# Reshaping a minibinder against an SCP-2 family protein

A methionine on a helix of the target lies at the centre of this site, its flexible, nonpolar side chain reached by both the second and third helices of a 77-residue minibinder. The target is an SCP-2 sterol transfer family protein from unclassified bacteria, and the sequence may represent just one domain.

Target sequence: MAVTCAEIFARMPEQFDAEVAGDWDAKVAYKIEGEGGGNWAMTVSNGSCSVAQGEVDDATATIITDCETWVGIAEGSVEPTTAFMTGKIRIEGNMADVMKAQKVIKRADA

Starting binder: SEEELEGLEPEELVDELERRLAREARRRAKEAGRDPEEFLERARAVFRFLRDEGMSPETIRDEYRKMAAALSELLAQ

Modelled complex:
């Protein structure tokens, strides 16, 4: 059974690394197109991370992709830089916030 | 040319790898009859991030290799 996009977003706050985040504050919107998709926003503030479902209009950056690509990134089968460079991920707004978001969410990989 | 990369400070390494990627992308895209500018715009964003965050030479080289691989993937389509 495949991991769903909703499950990935639900786990993000548990995987948050406050030491890597430091005093970084941001709201990153995720627009996941296609089957299993939806809208989520990650808010990092004062060393805390929360993720909510829904559209927001005050994000500093927006990531647009599809569920297959996002699941692949979460599972380690899709390399994020390659996905971005090949157009599987589109970014609006502050790219530094997107890249930082990738670094502050720690995945337990072997 | 790999000897030229040895010992470069991170900022110099980013600048050199950006120049190399841009030159290669333009050459290969022209040979393929494709427009490289969207790829180059995305590459500039990655290099800006690497420069601004002060990434290690190892990280910079890794990101370069990923972008070069992406170029090959795009042109094979």
């Amino acid at each position: 059974m495949a991991v769903t996009c909703a499950e990935i977003f639900a786990r993000m706050p548990e995987q948050f690394d406050a030491e890597v985040a430091g005093d970084w504050d941001a709201k990153v919107a995720y627009k996941i197109e296609g089957e299993g998709g939806g809208n989520w926003a990650m808010t990092v503030s004062n060393g805390s991370c929360s993720v909510a479902q829904g559209e927001v209009d005050d994000a500093t950056a927006t990531i647009i992709t599809d569920c297959e690509t996002w699941v692949g990134i979460a599972e380690g089968s899709v390399e994020p830089t390659t996905a971005f460079m090949t157009g599987k991920i589109r970014i609006e707004g502050n790219m530094a916030d997107v890249m930082k978001a990738q670094k502050v969410i720690k995945r337990a990989d072997a | 040319s790999e000897e030229e990369l040895e010992g470069l400070e991170p900022e110099e390494l980013v600048d050199e790898l950006e120049r190399r990627l841009a030159r290669e992308a333009r050459r290969r895209a022209k040979e393929a009859g494709r427009d490289p500018e969207e790829f180059l715009e995305r590459a500039r964003a990655v290099f800006r991030f690497l420069r601004d965050e002060g990434m290690s030479p190892e990280t910079i080289r890794d990101e370069y290799r990923k972008m070069a691989a992406a170029l090959s993937e795009l042109l094979a389509q």

Every verdict on binding here, like every structure, comes from computation rather than measurement.

That methionine, target M85, is flanked by F84 and T86. From binder helix 2, F39, R42 and V46 cover F84 and M85, while A45 and F49 meet a neighbouring target patch of M95, A96 and M99. From helix 3, M67, A70 and L74 lie along target T82, M85 and T86. Binder E63 hydrogen-bonds to target T81, and K66 and E73 form salt bridges with target E79 and K88, respectively.

Each step applies swaps to the incumbent, the best design so far, and is judged against it. All swaps are in the binder, and residues numbered 79 or higher always belong to the target.

## Step 1: R42F and F49W

With R42F and F49W, predicted affinity falls sharply. R42 had rested against target F84 and M85, and F49 against A96 and M99, but the variant cannot be placed reliably on the target. Rigid, bulky rings may fit these spots badly, though neither swap can be singled out. The starting design remains the incumbent.

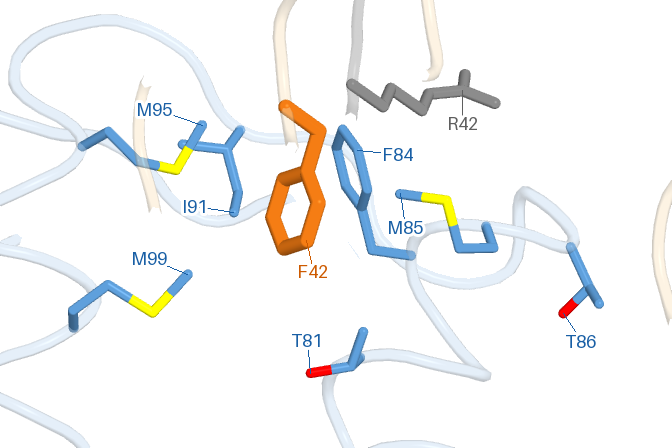
R42F near target F84, M85 and M95, with the old side chain in gray, the new one in orange and target residues in blue. In every panel, a dashed line is a polar contact in that particular model; the description keeps to bonds found in a majority of the models.

## Step 2: F39V and F49M

Swapping in F39V and F49M leaves predicted affinity about level. The short valine only grazes target M85, whereas the flexible M49 keeps A96 and M99 and adds M95. Binder A43 and E53 also settle against M85 and A96, and E63 no longer sits close to the like-charged E79. Gains and losses may cancel, and neither swap is kept.

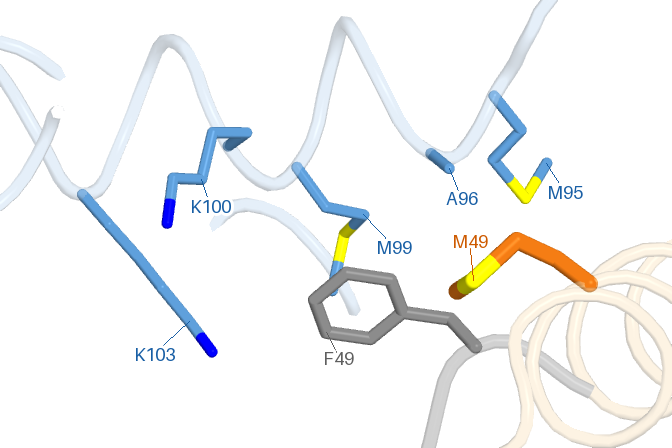
F49M beside target M95, A96, M99 and K103.

## Step 3: F39M, A43P and V46F

F39M, A43P and V46F make a much poorer predicted binder. Position 39 lets go of target M85, which P43 now touches. F46 trades valine's contact with F84 for M95 and M99, and binder L74 loses T86. The larger ring may shift the binder across the site, and proline may strain the helix. The incumbent stands.

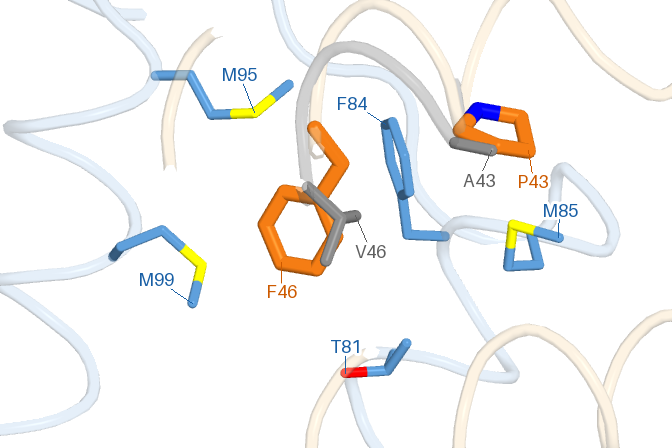
V46F and A43P with target F84, M85, M95 and M99.

## Step 4: A45P and A70G

The pair A45P and A70G is expected to help. Proline keeps alanine's contact with target M95, while glycine gives up most of the packing against T82 and M85. In return, binder K66 gains a backbone hydrogen bond with T82, A43 meets M85, and E63 is no longer close to the negative E79.

Proline and glycine usually destabilize helices, so this is surprising. Removing the methyl group at 70 may let helix 3 approach more closely, but the swaps are not tested apart. Both enter the new incumbent.

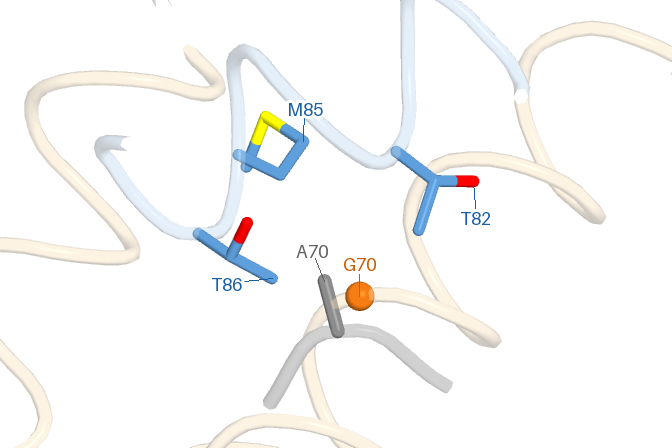
A70G opposite target T82, M85 and T86.

## Step 5: R42E, E53R and E73N

Predicted affinity falls steeply with R42E, E53R and E73N, and no dependable bound arrangement emerges. The charge is reversed at 42, which lay on target F84 and M85, and at 53, which only brushed A96. Neutral asparagine cannot reproduce E73's salt bridge to K88. Any of these could contribute, and all are dropped.

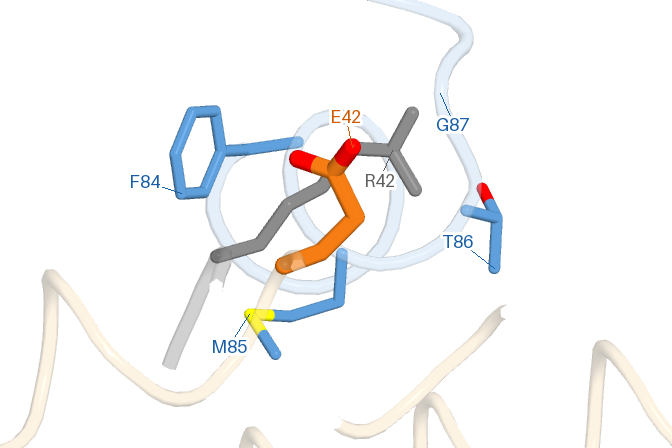
R42E alongside target F84, M85, T86 and G87.

## Step 6: R42Y and F49L

R42Y with F49L is expected to hurt badly. The model finds no convincing placement, so there are no new contacts to read. As in step 1, a ring replaces the pliable arginine beside target F84 and M85, which hints at a shape mismatch, but again position 49 changes too. The incumbent is unchanged.

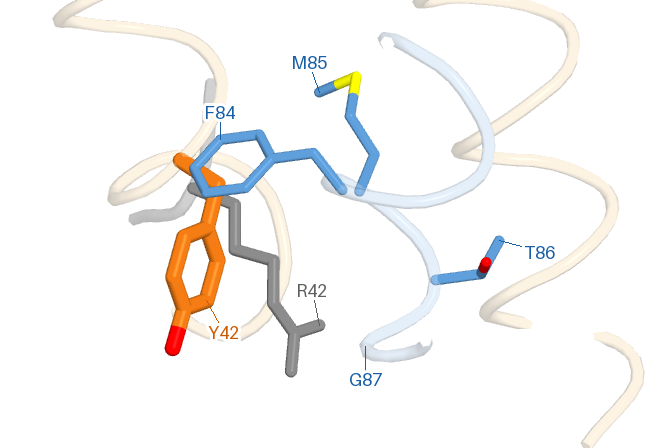
R42Y next to the target stretch from F84 to G87.

## Step 7: A43L, F49Y and G70R

Combining A43L, F49Y and G70R gives a far poorer predicted binder, with no trustworthy model of the complex. A43 and G70 are small residues facing target M85 from different helices, so leucine and arginine could crowd it. The effect of tyrosine at 49 cannot be separated from theirs. None is carried forward.

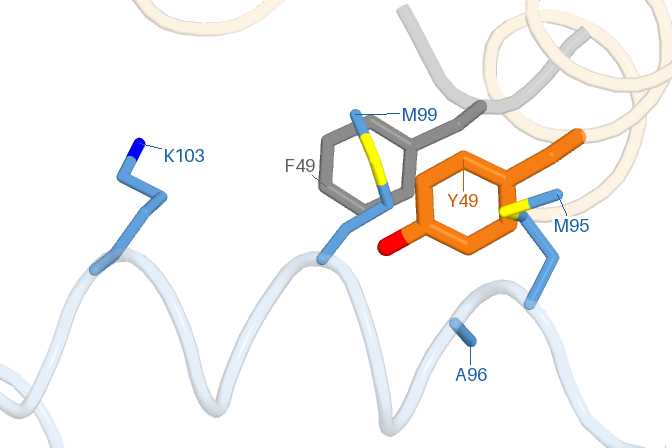
F49Y with target M95, A96, M99 and K103.

## Step 8: E63Y and L74E

After E63Y and L74E, predicted affinity falls. Tyrosine reaches target M99 but forfeits glutamate's hydrogen bond to T81. At 74, leucine's packing against T86 gives way to a charged side chain that only skims M85 and T86. The added nonpolar contact apparently does not repay these losses, and the incumbent stays.

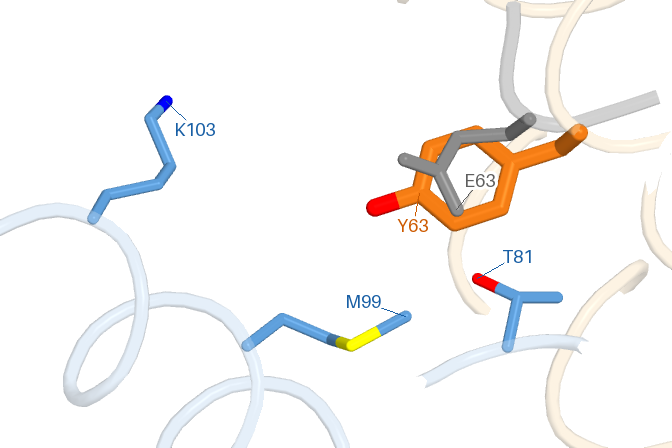
E63Y among target T81, M99 and K103.

## Step 9: A43T, F49W and K66V

A43T, F49W and K66V are expected to hurt greatly. Valine still touches target E79 and T81, but the salt bridge to E79 and the backbone hydrogen bond with T82 disappear. T43 loosens against M85, while W49 retains A96 and M99. The lost polar links are a plausible cause, as is the poor helix propensity of the beta-branched valine and threonine. The swaps are discarded.

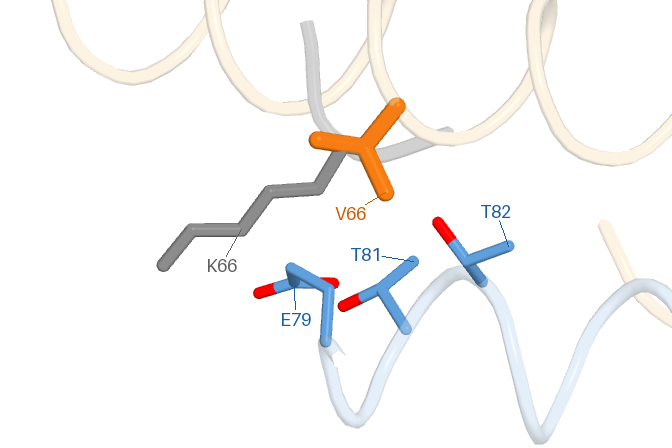
K66V facing target E79, T81 and T82.

## Step 10: R42E and F49A

The design with R42E and F49A is a much poorer predicted binder. Glutamate holds on to target F84 but loses M85, and alanine touches M95 and A96 without reaching M99. Binder V46 and E53 pick up contacts with M95 and A96, yet these seem a poor exchange for the lost cover on M85 and M99. The incumbent holds.

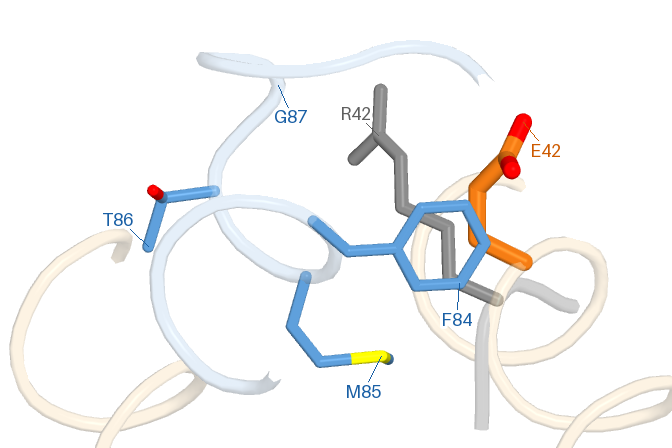
R42E in front of target F84, M85, T86 and G87.

## Step 11: F39Y, R42Q and L74Y

Predicted affinity falls with F39Y, R42Q and L74Y. Y39 still meets target M85, and Q42 keeps F84 and M85 while adding a hydrogen bond to the F84 backbone. The visible loss is at 74, where tyrosine hardly reaches T86. With so much preserved, the contacts do not clearly explain the result. Nothing is kept.

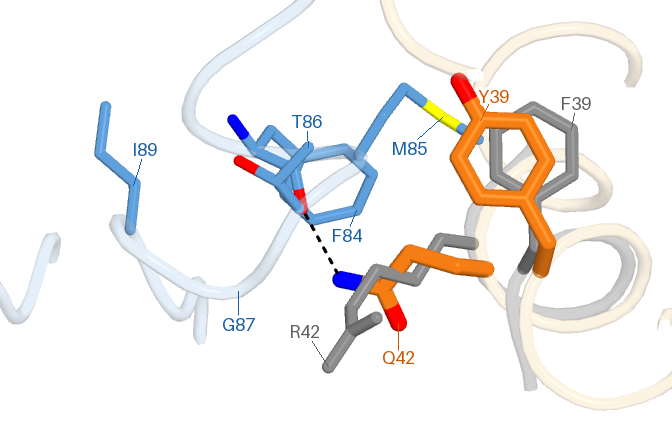
R42Q and F39Y around target F84, M85, T86 and I89.

## Step 12: R42E and E73Y

Pairing R42E with E73Y is expected to hurt severely, and the binder's position on the target becomes uncertain. Tyrosine cannot form the salt bridge to target K88. Glutamate at 42 also featured in the large losses of steps 5 and 10, which suggests that a shorter, negative side chain suits the spot poorly. The step 4 design remains the incumbent.

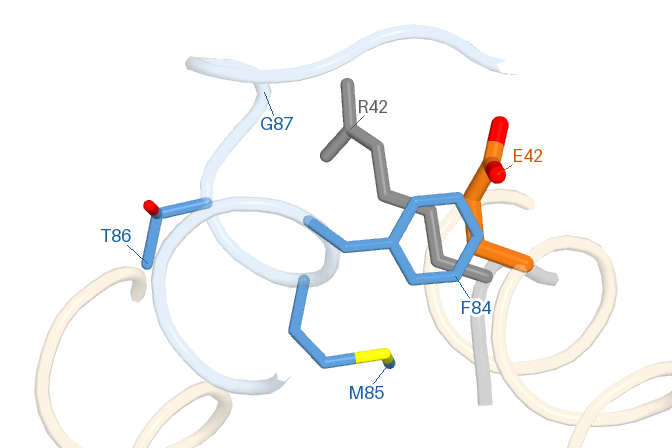
R42E by target residues F84 through G87.

## Step 13: E53Y, E63T and G70N

E53Y, E63T and G70N yield a far poorer predicted binder that has no reliable docking geometry. Threonine may be too short to keep the hydrogen bond to target T81, and asparagine adds bulk where glycine lay near T82, M85 and T86. These are guesses from the old contacts, and the set is rejected.

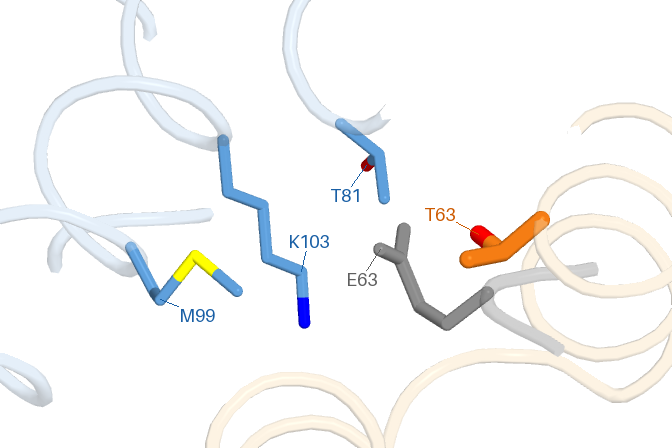
E63T near target T81, M99 and K103.

## Step 14: P45R, F49Y and S56D

With P45R, F49Y and S56D, predicted affinity rises. Proline touched only target M95, whereas R45 lies along F84, I91 and M95 and hydrogen-bonds to the backbone of I91 and G93. Arginine suits such a surface because its carbon chain can cover nonpolar groups while its tip donates hydrogen bonds to carbonyls.

Y49 preserves the ring's packing against A96 and M99, adds M95, and hydrogen-bonds to K103. D56, in a loop, makes no lasting target contact, and binder A43 loses M85. The contacts point to 45 and 49, although no swap is isolated. F49Y was also part of step 7, a reminder that a losing combination need not condemn each member. All three swaps join the new incumbent.

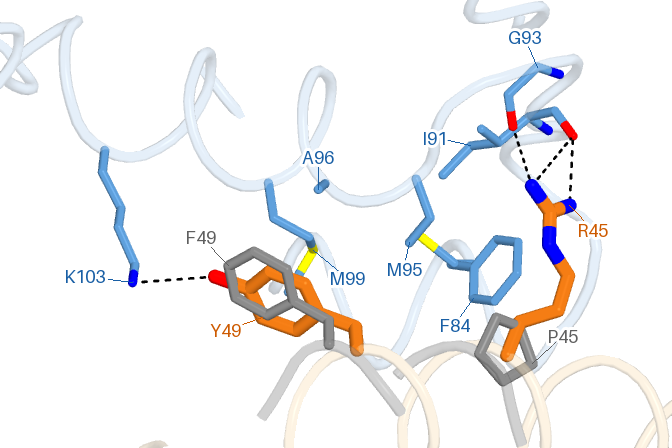
F49Y and P45R with target F84, I91, G93, M95, A96, M99 and K103.

## Step 15: F39I, R42Y and Y49F

Predicted affinity falls a long way under F39I, R42Y and Y49F, and the complex can no longer be modelled with confidence. In the incumbent, R42 both packs against target F84 and M85 and hydrogen-bonds to the M85 backbone, a combination tyrosine may be unable to copy. Y49F also removes the hydroxyl that reached K103. The incumbent is retained.

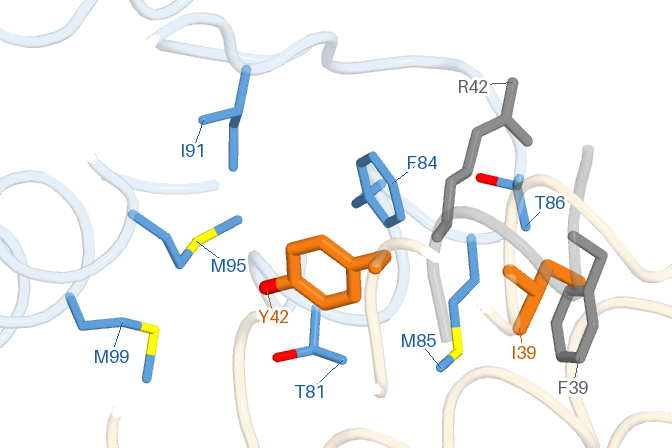
R42Y and F39I close to target F84, M85, T86 and M95.

## Step 16: K66Y, E73L and L74A

K66Y, E73L and L74A are expected to make little difference. The salt bridges to target E79 and K88 both vanish, and A74 scarcely reaches T86. However, Y66 still lies against E79 and T81 and keeps the backbone hydrogen bond with T82, while L73 maintains contact with T86.

The salt bridges therefore look replaceable, perhaps because water competes for exposed charges. That makes their loss alone an unlikely explanation for steps 5, 9 and 12. The swaps are not adopted.

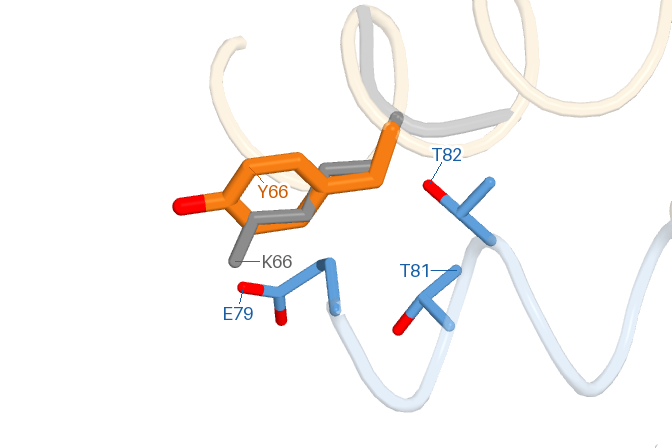
K66Y beside target E79, T81 and T82.

## Step 17: F39E and Y49H

F39E and Y49H produce a poorer predicted binder. Glutamate makes only glancing contact with target M85, where phenylalanine offered a broad nonpolar face. The smaller histidine ring keeps A96 and M99 but loses M95 and the hydrogen bond to K103. Either loss could account for the decline, and the incumbent stays.

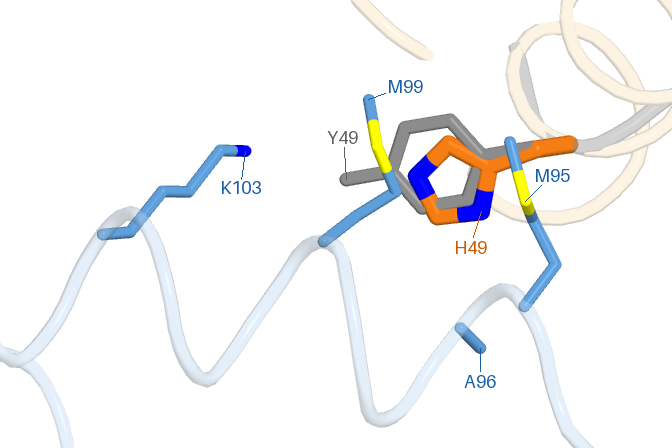
Y49H opposite target M95, A96, M99 and K103.

## Step 18: R42T and E53M

The swaps R42T and E53M are expected to hurt. Threonine still packs against target F84 and M85 but lacks arginine's hydrogen bond to the M85 backbone. M53 loses what was only a faint contact with A96. Reduced reach at 42 seems the likelier cause, and neither swap is retained.

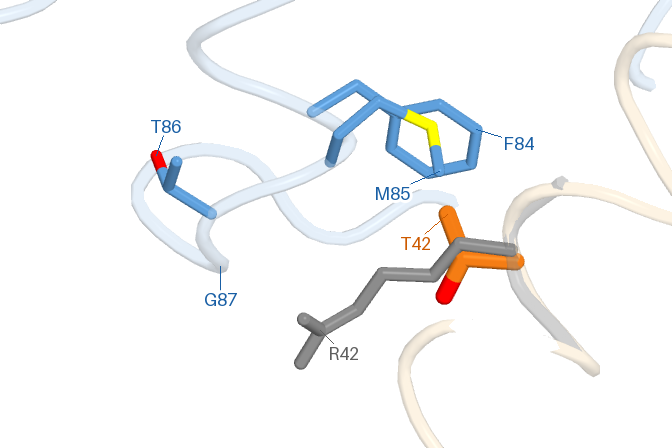
R42T with target F84, M85, T86 and G87.

## Step 19: V46F, Y49D and E63M

Following V46F, Y49D and E63M, predicted affinity falls heavily. F46 spreads across target T81, F84, M95 and M99, but binder R45 loses F84. D49 gains a hydrogen bond to the A96 backbone while giving up M95 and K103, and M63 loses the hydrogen bond to T81. Crowding at 46 and a charge against the nonpolar patch may outweigh the new contacts. The variant is set aside.

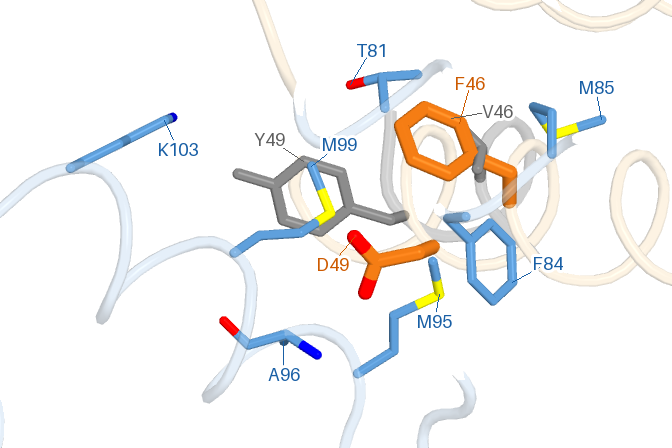
Y49D and V46F amid target T81, F84, M95, A96, M99 and K103.

## The resulting design

The best design is the incumbent from step 14, which differs from the start by A45R, F49Y, S56D and A70G. It is a far better predicted binder than the starting design, and its interface is modelled with confidence.

Final sequence: SEEELEGLEPEELVDELERRLAREARRRAKEAGRDPEEFLERARRVFRYLRDEGMDPETIRDEYRKMAAGLSELLAQ

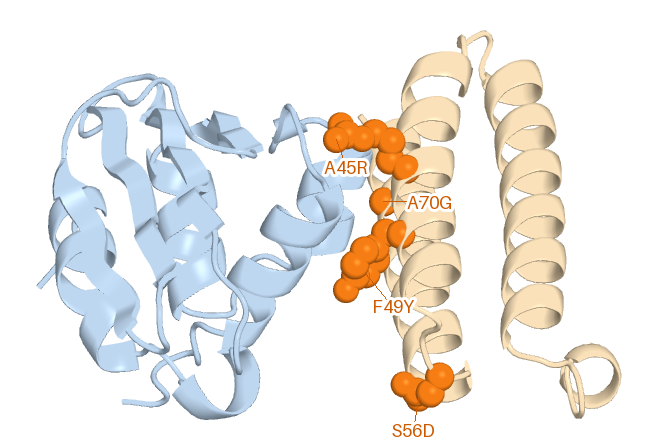
The whole final complex, with the target in pale blue, the binder in pale orange and side chains that differ from the start as orange spheres.

## What this target wants from a binder

The predictions favor covering the target's nonpolar F84, M85, M95 and M99 with side chains that can also hydrogen-bond at the edges of that surface. On binder helix 2, this means arginine at 42 for the M85 backbone, arginine at 45 for the I91 and G93 backbone, and tyrosine at 49 for K103. Phenylalanine at 39 and a compact valine at 46 complete the packing.

On helix 3, the favored arrangement has E63 bonded to target T81, M67 against M85, glycine at 70, and a residue at 66 that preserves the backbone hydrogen bond with T82, as lysine and tyrosine do. Positions 73 and 74 appear more forgiving, at least when 73 still packs against T86.

Because swaps always come in groups, the cautions are inferences. The predictions argue against replacing R42, especially with glutamate or an aromatic ring, against enlarging 43, 46 or 70, against putting acidic residues at 39 or 49, and against giving up the hydrogen bond from binder E63 to target T81.